The target is a BFN domain-containing protein from an Acidobacteriota bacterium.

Target sequence: MPEAVIGTLCWICGVLRKEKIPFQVVGDIAILLEGASPLVSTVELLVSAKSLPRLIRTVQDRITEYPWRRRNERWDLVMMVLNNDDVVVSVGVIDGARVRVGTSSEWVDVVIDLEASRVVTLRGVEIPIASCSELATELRLPTPSEEFP

Starting minibinder: QTKEEIDELFALFIEFILEHPGEDDDDPEHRKRVERKVRRIVRAAKNMKDPREARALLEFFLRVFRSRGFDAAAEFLEDLMEELEQ

Here is the predicted structure of the unmutated complex.
């Protein structure tokens, strides 16, 4: 994992903990911390809608894309995008989030308890990652690198 | 205090985003729902103690609406903001 990505991960974790905002890290960082070897270039995390006003106020100067509902062939959710030291942070909102399972055309509501996270330590920082147990679906969100050939 | 007022205003904005998925909708009832929510946002901003900060936040919401193609919401918000200046 690049040092710049680690620095941004630690930064956003610090912000969220200081504001007492429950969150979980998802996507390629979560996959890496579970033992796979993806190329990691972004930080991806989930928060609740009720926490988003406080988060927006706190990180307003770093927002590059304000909260907007995004839908692709796999995910349908509200997302906000930040930039910190040239590292992209994607913040997904779990409320109203839906995923498409496998090759099915059926959308399934995402149900995650943000406070029931699995914790992995990285360089002395405790990183809450999404638990696989309550999702019938893949844990990672699409990344910009996956959308470009 | 001011943090709580800002948080309330953003909460109304996020409620809008969550309930309007960004799909185009020519439904007149959808437009009425949009206008009711924009009125709630402006009313909350009107009750803020610092009118300069309230204005700045409404201008921010206006930029977001325009960048996402919510032109009806943007026009209505702009109309209400002009009314506040009077």
């Amino acid at each position: 994992m690049p040092e710049a990505v680690i620095g941004t991960l630690c930064w956003i974790c610090g912000v969220l903990r200081k504001e007492k905002i429950p969150f979980q890290v998802v996507g390629d960082i979560a996959i890496l911390l579970e033992g796979a070897s993806p190329l990691v270039s972004t930080v991806e995390l989930l928060v609740s809608a009720k926490s988003l006003p406080r988060l927006i106020r706190t990180v307003q100067d770093r927002i590059t894309e304000y909260p907007w509902r995004r839908r692709n062939e796999r995910w349908d959710l509200v997302m906000m995008v930040l930039n910190n030291d040239d590292v992209v942070v994607s913040v997904g909102v779990i409320d109203g989030a839906r995923v498409r399972v496998g090759t099915s055309s059926e959308w399934v509501d995402v149900v995650i308890d943000l406070e029931a996270s699995r914790v992995v330590t990285l360089r002395g920082v405790e990183i809450p990652i999404a638990s696989c147990s309550e999702l019938a679906t893949e844990l990672r969100l699409p990344t910009p690198s996956e959308e470009f050939p | 205090q001011t943090k709580e007022e800002i948080d309330e205003l953003f909460a109304l904005f996020i409620e809008f985003i969550l309930e309007h998925p960004g799909e185009d909708d020519d439904d007149p009832e959808h437009r009425k729902r949009v206008e009711r929510k924009v009125r709630r946002i402006v009313r909350a901003a009107k009750n803020m103690k610092d009118p300069r900060e309230a204005r700045a936040l409404l201008e921010f919401f206006l930029r977001v609406f325009r960048s996402r193609g919510f032109d009806a919401a943007a026009e209505f918000l702009e109309d209400l903001m002009e009314e506040l200046e009077q």

All structures and binding outcomes here come from computer predictions, and none was measured.

The first variant carried E23→A, R68→W and F70→W, and under these mutations the binder's predicted affinity moved downward from the start. Binder positions 23 and 70 sat in loops, and 68 in helix 3. Neither design could be placed reliably on the target, so no contact explained the drop. The starting sequence was kept.

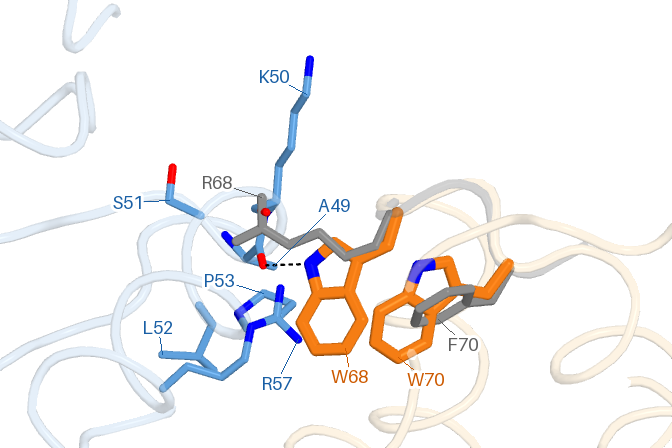
R68→W and F70→W near target P53 and R57, with the old binder laid onto the new pose, old side chains in gray, new ones in orange and target residues in blue. Throughout, dashed lines are the polar contacts of just the one model drawn; the text counts only contacts that most of the models share.

With I6→D and L18→R included, the binder was predicted to track the starting design closely. Both mutations replaced hydrophobic residues in helix 1 with charged ones. The binding mode remained uncertain, so the tie said little about either position, and neither mutation was retained.

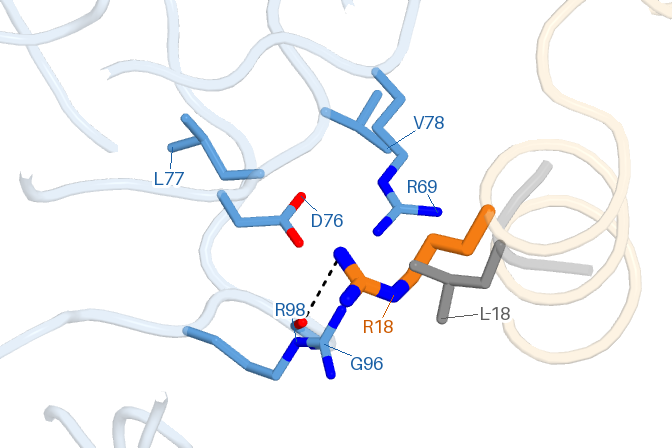
L18→R near target R69, D76 and V78, with the old binder laid onto the new pose.

Modelling I6→L with F60→E suggested poorer binding to the target. The first reshaped an aliphatic side chain in helix 1, and the second exchanged an aromatic ring in helix 3 for a carboxylate. There was still no dependable interface to interpret, and the start remained the best design so far.

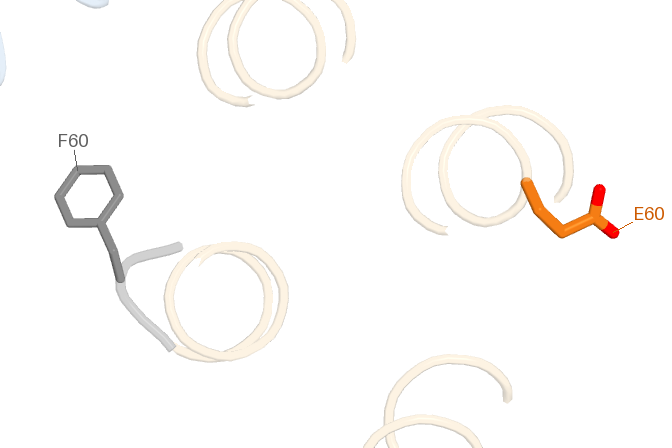
F60→E, with the old binder laid onto the new pose and no target residue close enough to draw.

The predicted outcome of F10→N and G22→L for engagement of the target was a large improvement. A well-defined complex now appeared. N10, in helix 1, rested against target P53 and hydrogen-bonded to target Y66, while L22, in the loop after that helix, lay against target R69 and R71. The small amide could pair with a polar group as phenylalanine could not, and leucine offered a surface for the aliphatic stems of the arginines, which glycine lacked. Either or both could have settled the pose, and both were carried forward.

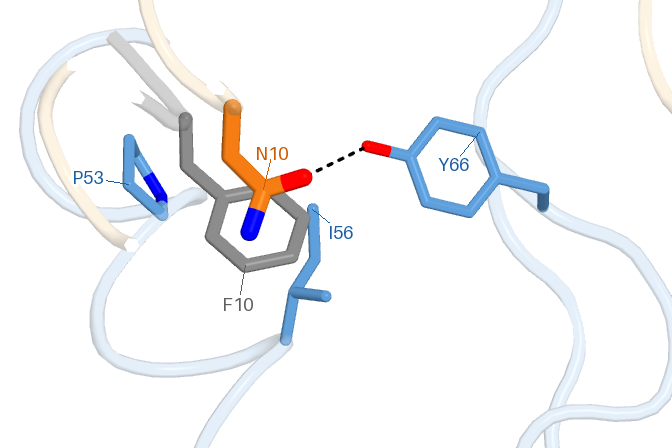
F10→N with target P53, I56 and Y66.

In the L18→W, L22→M and F60→L variant, the modelled interaction was greatly weakened. In the best design so far, L18 had touched target V78 and hydrogen-bonded through the backbone to target R69, L22 had covered target R69 and R71, and F60 had leaned on target Y66. The variant had no reliable pose. All three replacements were hydrophobic, so shape probably mattered, with the bulky tryptophan one possible misfit.

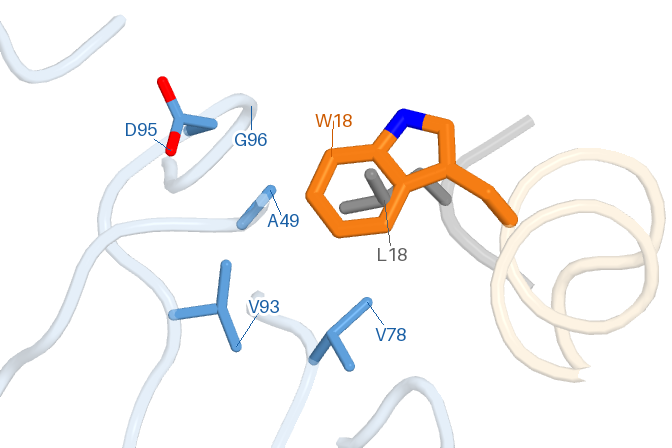
L18→W with target A49, V78, V93 and D95.

The I14→V and D24→E variant had a tighter predicted grip than before. In helix 1, I14 had contacted target L52, P53 and I56, and the shorter valine kept only the first two. Nearby, binder A11 picked up target P53, and binder D7 traded contact with that proline for contact with target R57. Loop position 24 made no lasting contact as either acid. Losing a methyl group may have let the helix seat more comfortably, although the two mutations were not tested apart. This became the best design so far.

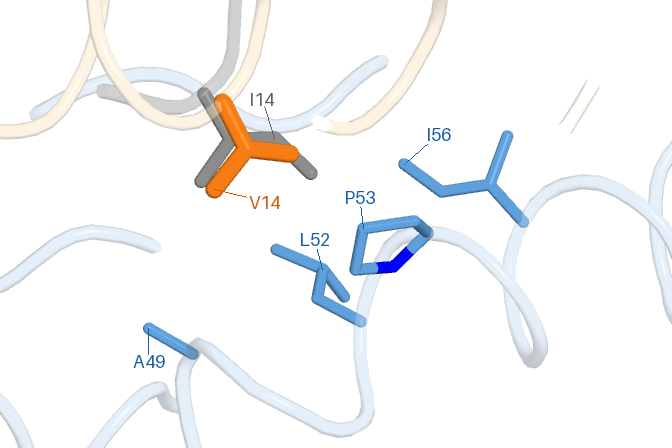
I14→V with target A49, L52, P53 and I56.

Under D7→V and A11→V, predicted affinity fell steeply. Binder D7 had lain against target R54 and R57, forming a salt bridge with the latter, and A11 had sat on target P53. With the valines, the model could no longer place the binder with confidence. Removing the charge and crowding the proline were both plausible causes, as was putting two β-branched residues into a helix.

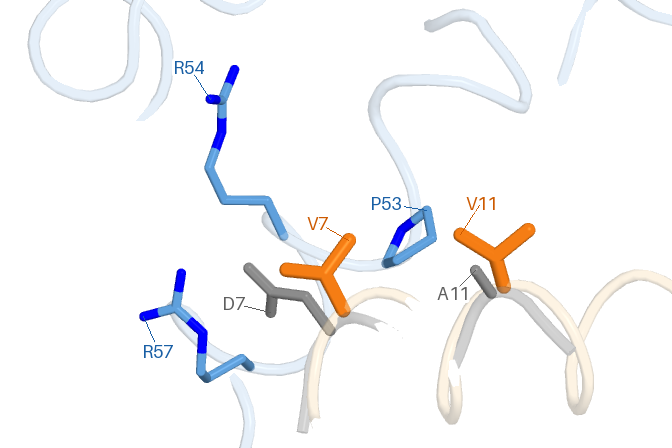
D7→V and A11→V near target P53, R54 and R57, with the variant laid onto the earlier design's pose.

With I6→D, N10→F and F60→S in place, the binder was expected to underperform the best design so far by a wide margin. I6 had rested on target R57, N10 had met target P53 and Y66, and F60 had also touched Y66. No convincing complex remained. The return to phenylalanine removed a hydrogen-bonding side chain, which fitted a useful role for N10, but two other contacts had been disturbed as well.

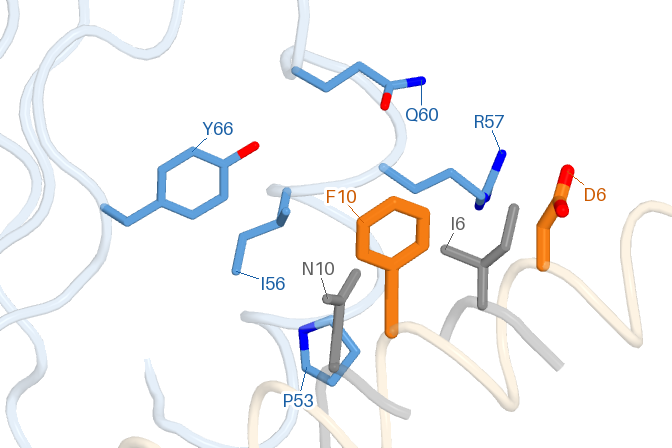
N10→F and I6→D with target P53, I56, R57 and Y66.

Calculations on D7→H with F16→M suggested much poorer binding, and the pose became uncertain. Binder F16, in helix 1, had only grazed target W68, whereas D7 had held the salt bridge to target R57. Histidine could not supply a negative charge beside the two arginines, making it the likelier, though unproven, cause.

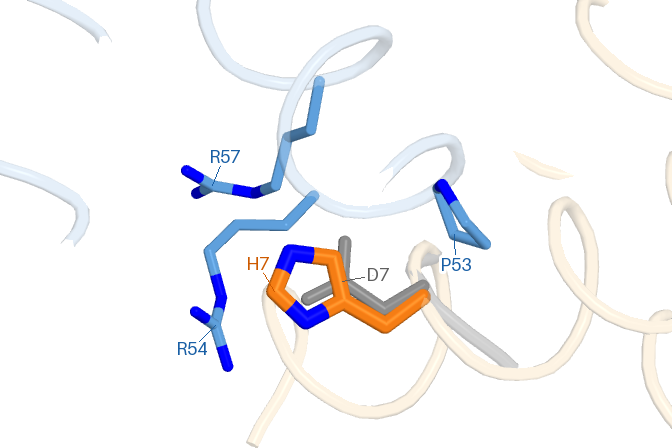
D7→H with target P53, R54 and R57.

For I6→V and F13→P, the predicted result was a large loss of engagement. The binder's I6 had contacted target R57 and its F13 had contacted target Y66, but the variant had no trustworthy placement. Proline removed an aromatic ring and a backbone hydrogen-bond donor from the middle of helix 1, so it may have distorted the helix that carried much of the interface.

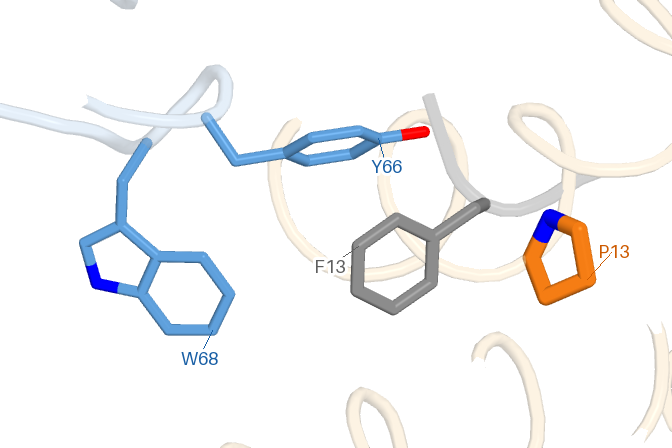
F13→P near target Y66 and W68, with the variant laid onto the earlier design's pose.

In the F16→Y and F61→R variant, the computed interaction was weakened considerably. The two phenylalanines had barely reached target W68 and Y66, respectively, and their replacements made fuller contact with the same rings. Binder N10 also gained a hydrogen bond to the backbone of target P53. These contacts did not explain the loss. One possibility was that arginine in place of a hydrophobic helix 3 residue upset the binder's own packing.

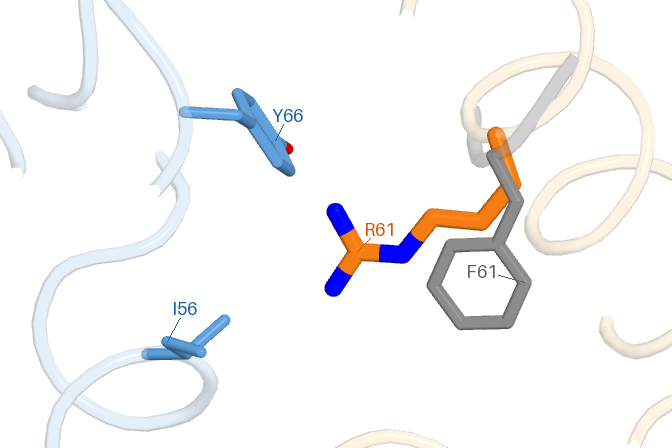
F61→R with target I56 and Y66.

The variant with D7→K, N10→D and A11→I had a far looser predicted grip. K7 lost the aspartate's hold on target R54 and R57, and I11 no longer sat on target P53. D10 stayed against that proline and formed its own salt bridge to R57, but lacked the hydrogen bond to target Y66. The binder shifted, bringing its F13 onto target P53 and I56 and its V14 onto target A49, while its K3 and I6 left R57. Moving the acid one helical turn along evidently did not make up for the other changes, which included a positive charge near the arginines.

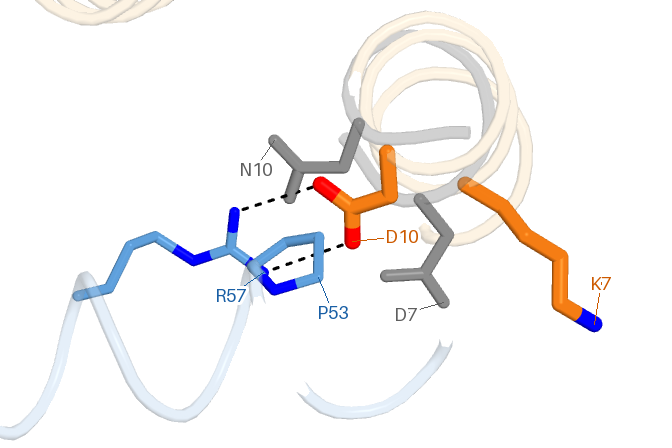
N10→D and D7→K near target P53 and R57, with the old binder laid onto the new pose.

Under L22→D and R68→F, modelled affinity dropped sharply, and no reliable pose was found. Binder L22 had lain against target R69 and R71. An aspartate might have seemed a natural partner for them, but it gave up leucine's nonpolar surface. Binder R68 had formed a salt bridge with target E65 and pressed against target W68 and F148, despite the nearby positive charge of target R70. Phenylalanine could not keep that salt bridge, so either mutation could have been costly.

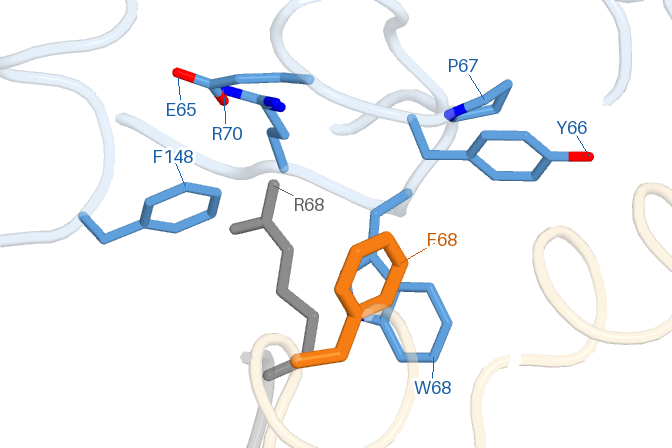
R68→F near target E65, W68, R70 and F148, with the variant laid onto the earlier design's pose.

A binder carrying I6→Y, A11→I and F60→T was predicted to fall far short of the best design so far. The original residues had touched target R57, P53 and Y66, respectively, and the variant's position on the target was unresolved. Every enlargement of A11 had now come with a large loss, hinting at little room beside the proline, though always alongside other mutations.

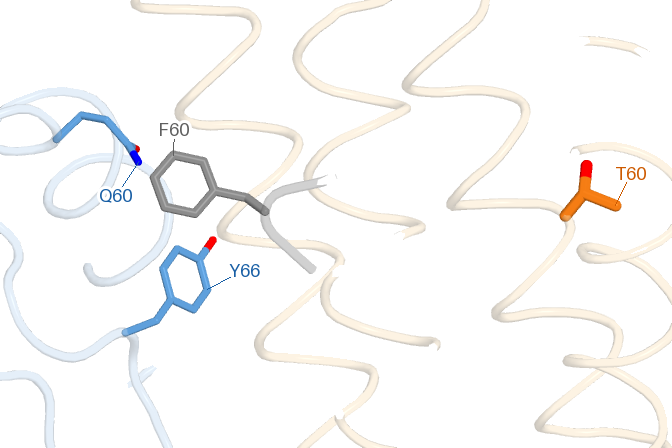
F60→T near target Q60 and Y66, with the variant laid onto the earlier design's pose.

Modelling I6→V, D7→Q and L18→G pointed to much weaker binding, again without a dependable complex. Valine shortened a side chain that had rested on target R57, and glutamine removed the charge that had paired with it. Glycine deleted the side chain that had reached target A49 and V78, and may also have loosened helix 1.

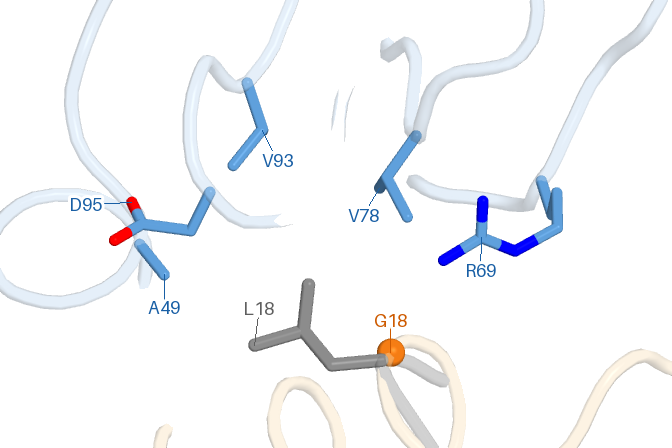
L18→G near target A49, V78 and V93, with the variant laid onto the earlier design's pose.

The computed effect of I6→K and F65→Y on engagement was a heavy loss. K6 still touched target R57, now pairing like charges, while Y65 in helix 3 lost the phenylalanine's contact with target W68. As the binder shifted, its N10 switched hydrogen-bond partners from target Y66 to the P53 backbone, its L18 left target V78 and its V64 left Y66. New contacts from binder F13 to target P67 and binder F16 to target W68 did not appear to compensate. Charge repulsion or a poorly accommodated hydroxyl could have driven the shift.

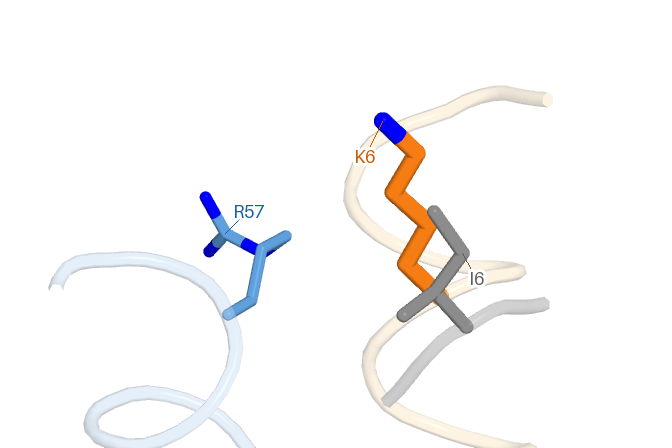
I6→K with target R57.

In the L18→M and V64→T variant, the predicted interaction was strengthened. M18 kept leucine's contacts with target A49 and V78 and extended to target V93 and D95, suggesting that a long, flexible side chain suited this largely nonpolar patch. T64, in helix 3, touched target Y66 and W68 just as the similarly shaped valine had. Binder N10 moved its hydrogen bond from target Y66 to the P53 backbone, a switch also seen in a poorer variant and so unlikely to be the whole explanation. Both mutations were carried forward.

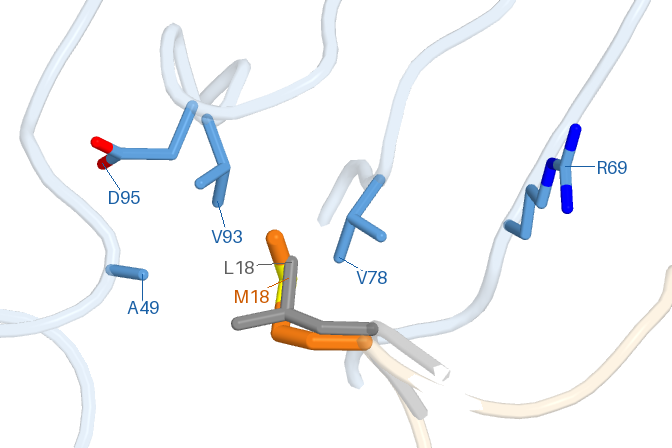
L18→M with target A49, V78, V93 and D95.

With F60→Q and F70→Y, the modelled grip was much looser than before. The binder's F60 had rested on target Y66 and its F70 on target W68, and neither replacement held a steady contact. The pose moved, taking binder T64 off both rings and binder I17 off target P67. Binder F13, E35 and R39 instead met target P67, W68 and Y66, respectively. The more polar pair seemed to have unseated helix 3 from the aromatic patch.

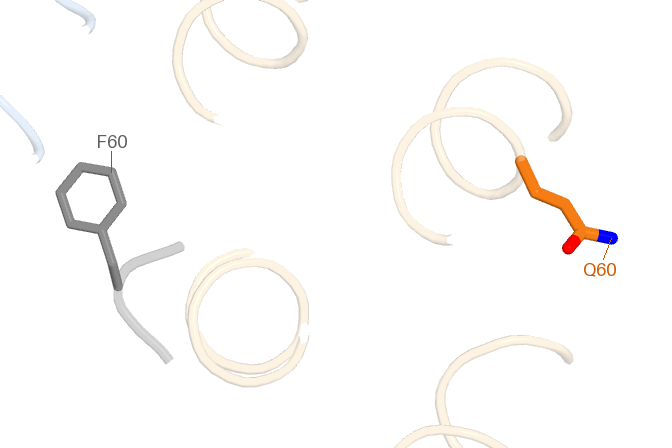
F60→Q, with the old binder laid onto the new pose and no target residue close enough to draw.

Under H20→M, F60→N and F61→Y, predicted affinity moved upward. N60 stayed against target Y66 and added a hydrogen bond to it, and Y61 touched the same tyrosine where F61 had made no steady contact. Loop position 20 only brushed target R69 before and after, and binder I17 lost contact with target V78. The fuller engagement of Y66 was the likeliest explanation. Since variants with glutamate, leucine, serine, threonine or glutamine at 60 had all fared worse, asparagine's exact reach or its pairing with Y61 may have mattered more than polarity. All three mutations were kept.

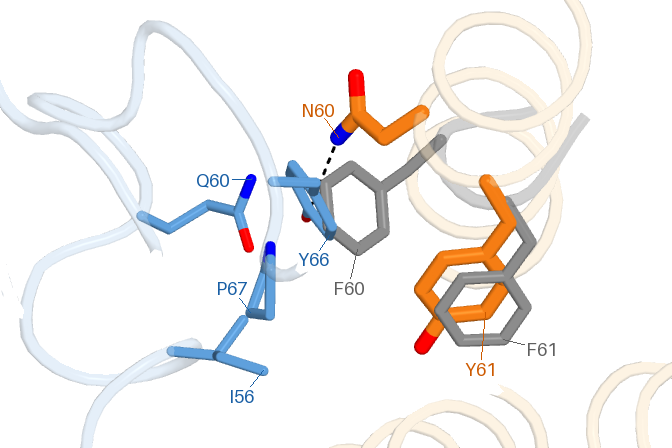
F60→N and F61→Y with target I56, Q60, Y66 and P67.

That variant was the best overall, with a confidently modelled interface and far better predicted binding than the start. It carried F10→N, I14→V, L18→M, H20→M, G22→L, D24→E, F60→N, F61→Y and V64→T.

Final sequence: QTKEEIDELNALFVEFIMEMPLEEDDDPEHRKRVERKVRRIVRAAKNMKDPREARALLENYLRTFRSRGFDAAAEFLEDLMEELEQ

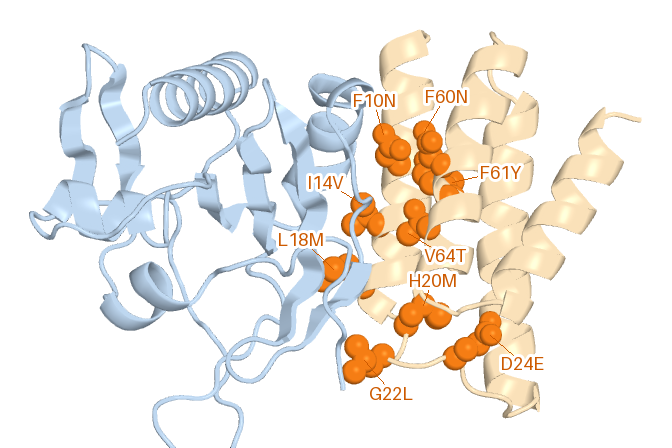
The whole final complex, with the target in pale blue, the binder in pale orange and side chains that differ from the start as orange spheres.

Although mutations always came in groups, the predictions favored a recognizable pattern. Along binder helix 1, they favored hydrophobic I6 and acidic D7 against target R57, then compact residues around target P53: hydrogen-bonding N10, small A11 and V14. Farther along, they favored flexible M18 over target A49, V78 and V93, and nonpolar L22 against target R69 and R71.

Target Y66 and W68 formed the other main anchor. There the favored design used hydrophobic F13, F16, I17, F65 and F70, a short amide at 60, tyrosine at 61 and threonine at 64, with binder R68 reaching target E65.

The predictions argued against losing the acid at 7, adding positive charge at 6 or 7, enlarging residues 10 or 11, putting proline or glycine into helix 1, and adding hydroxyls to the binder's phenylalanines at 65 or 70. Variants that moved the binder off this arrangement had much weaker predicted binding, even when they gained new contacts.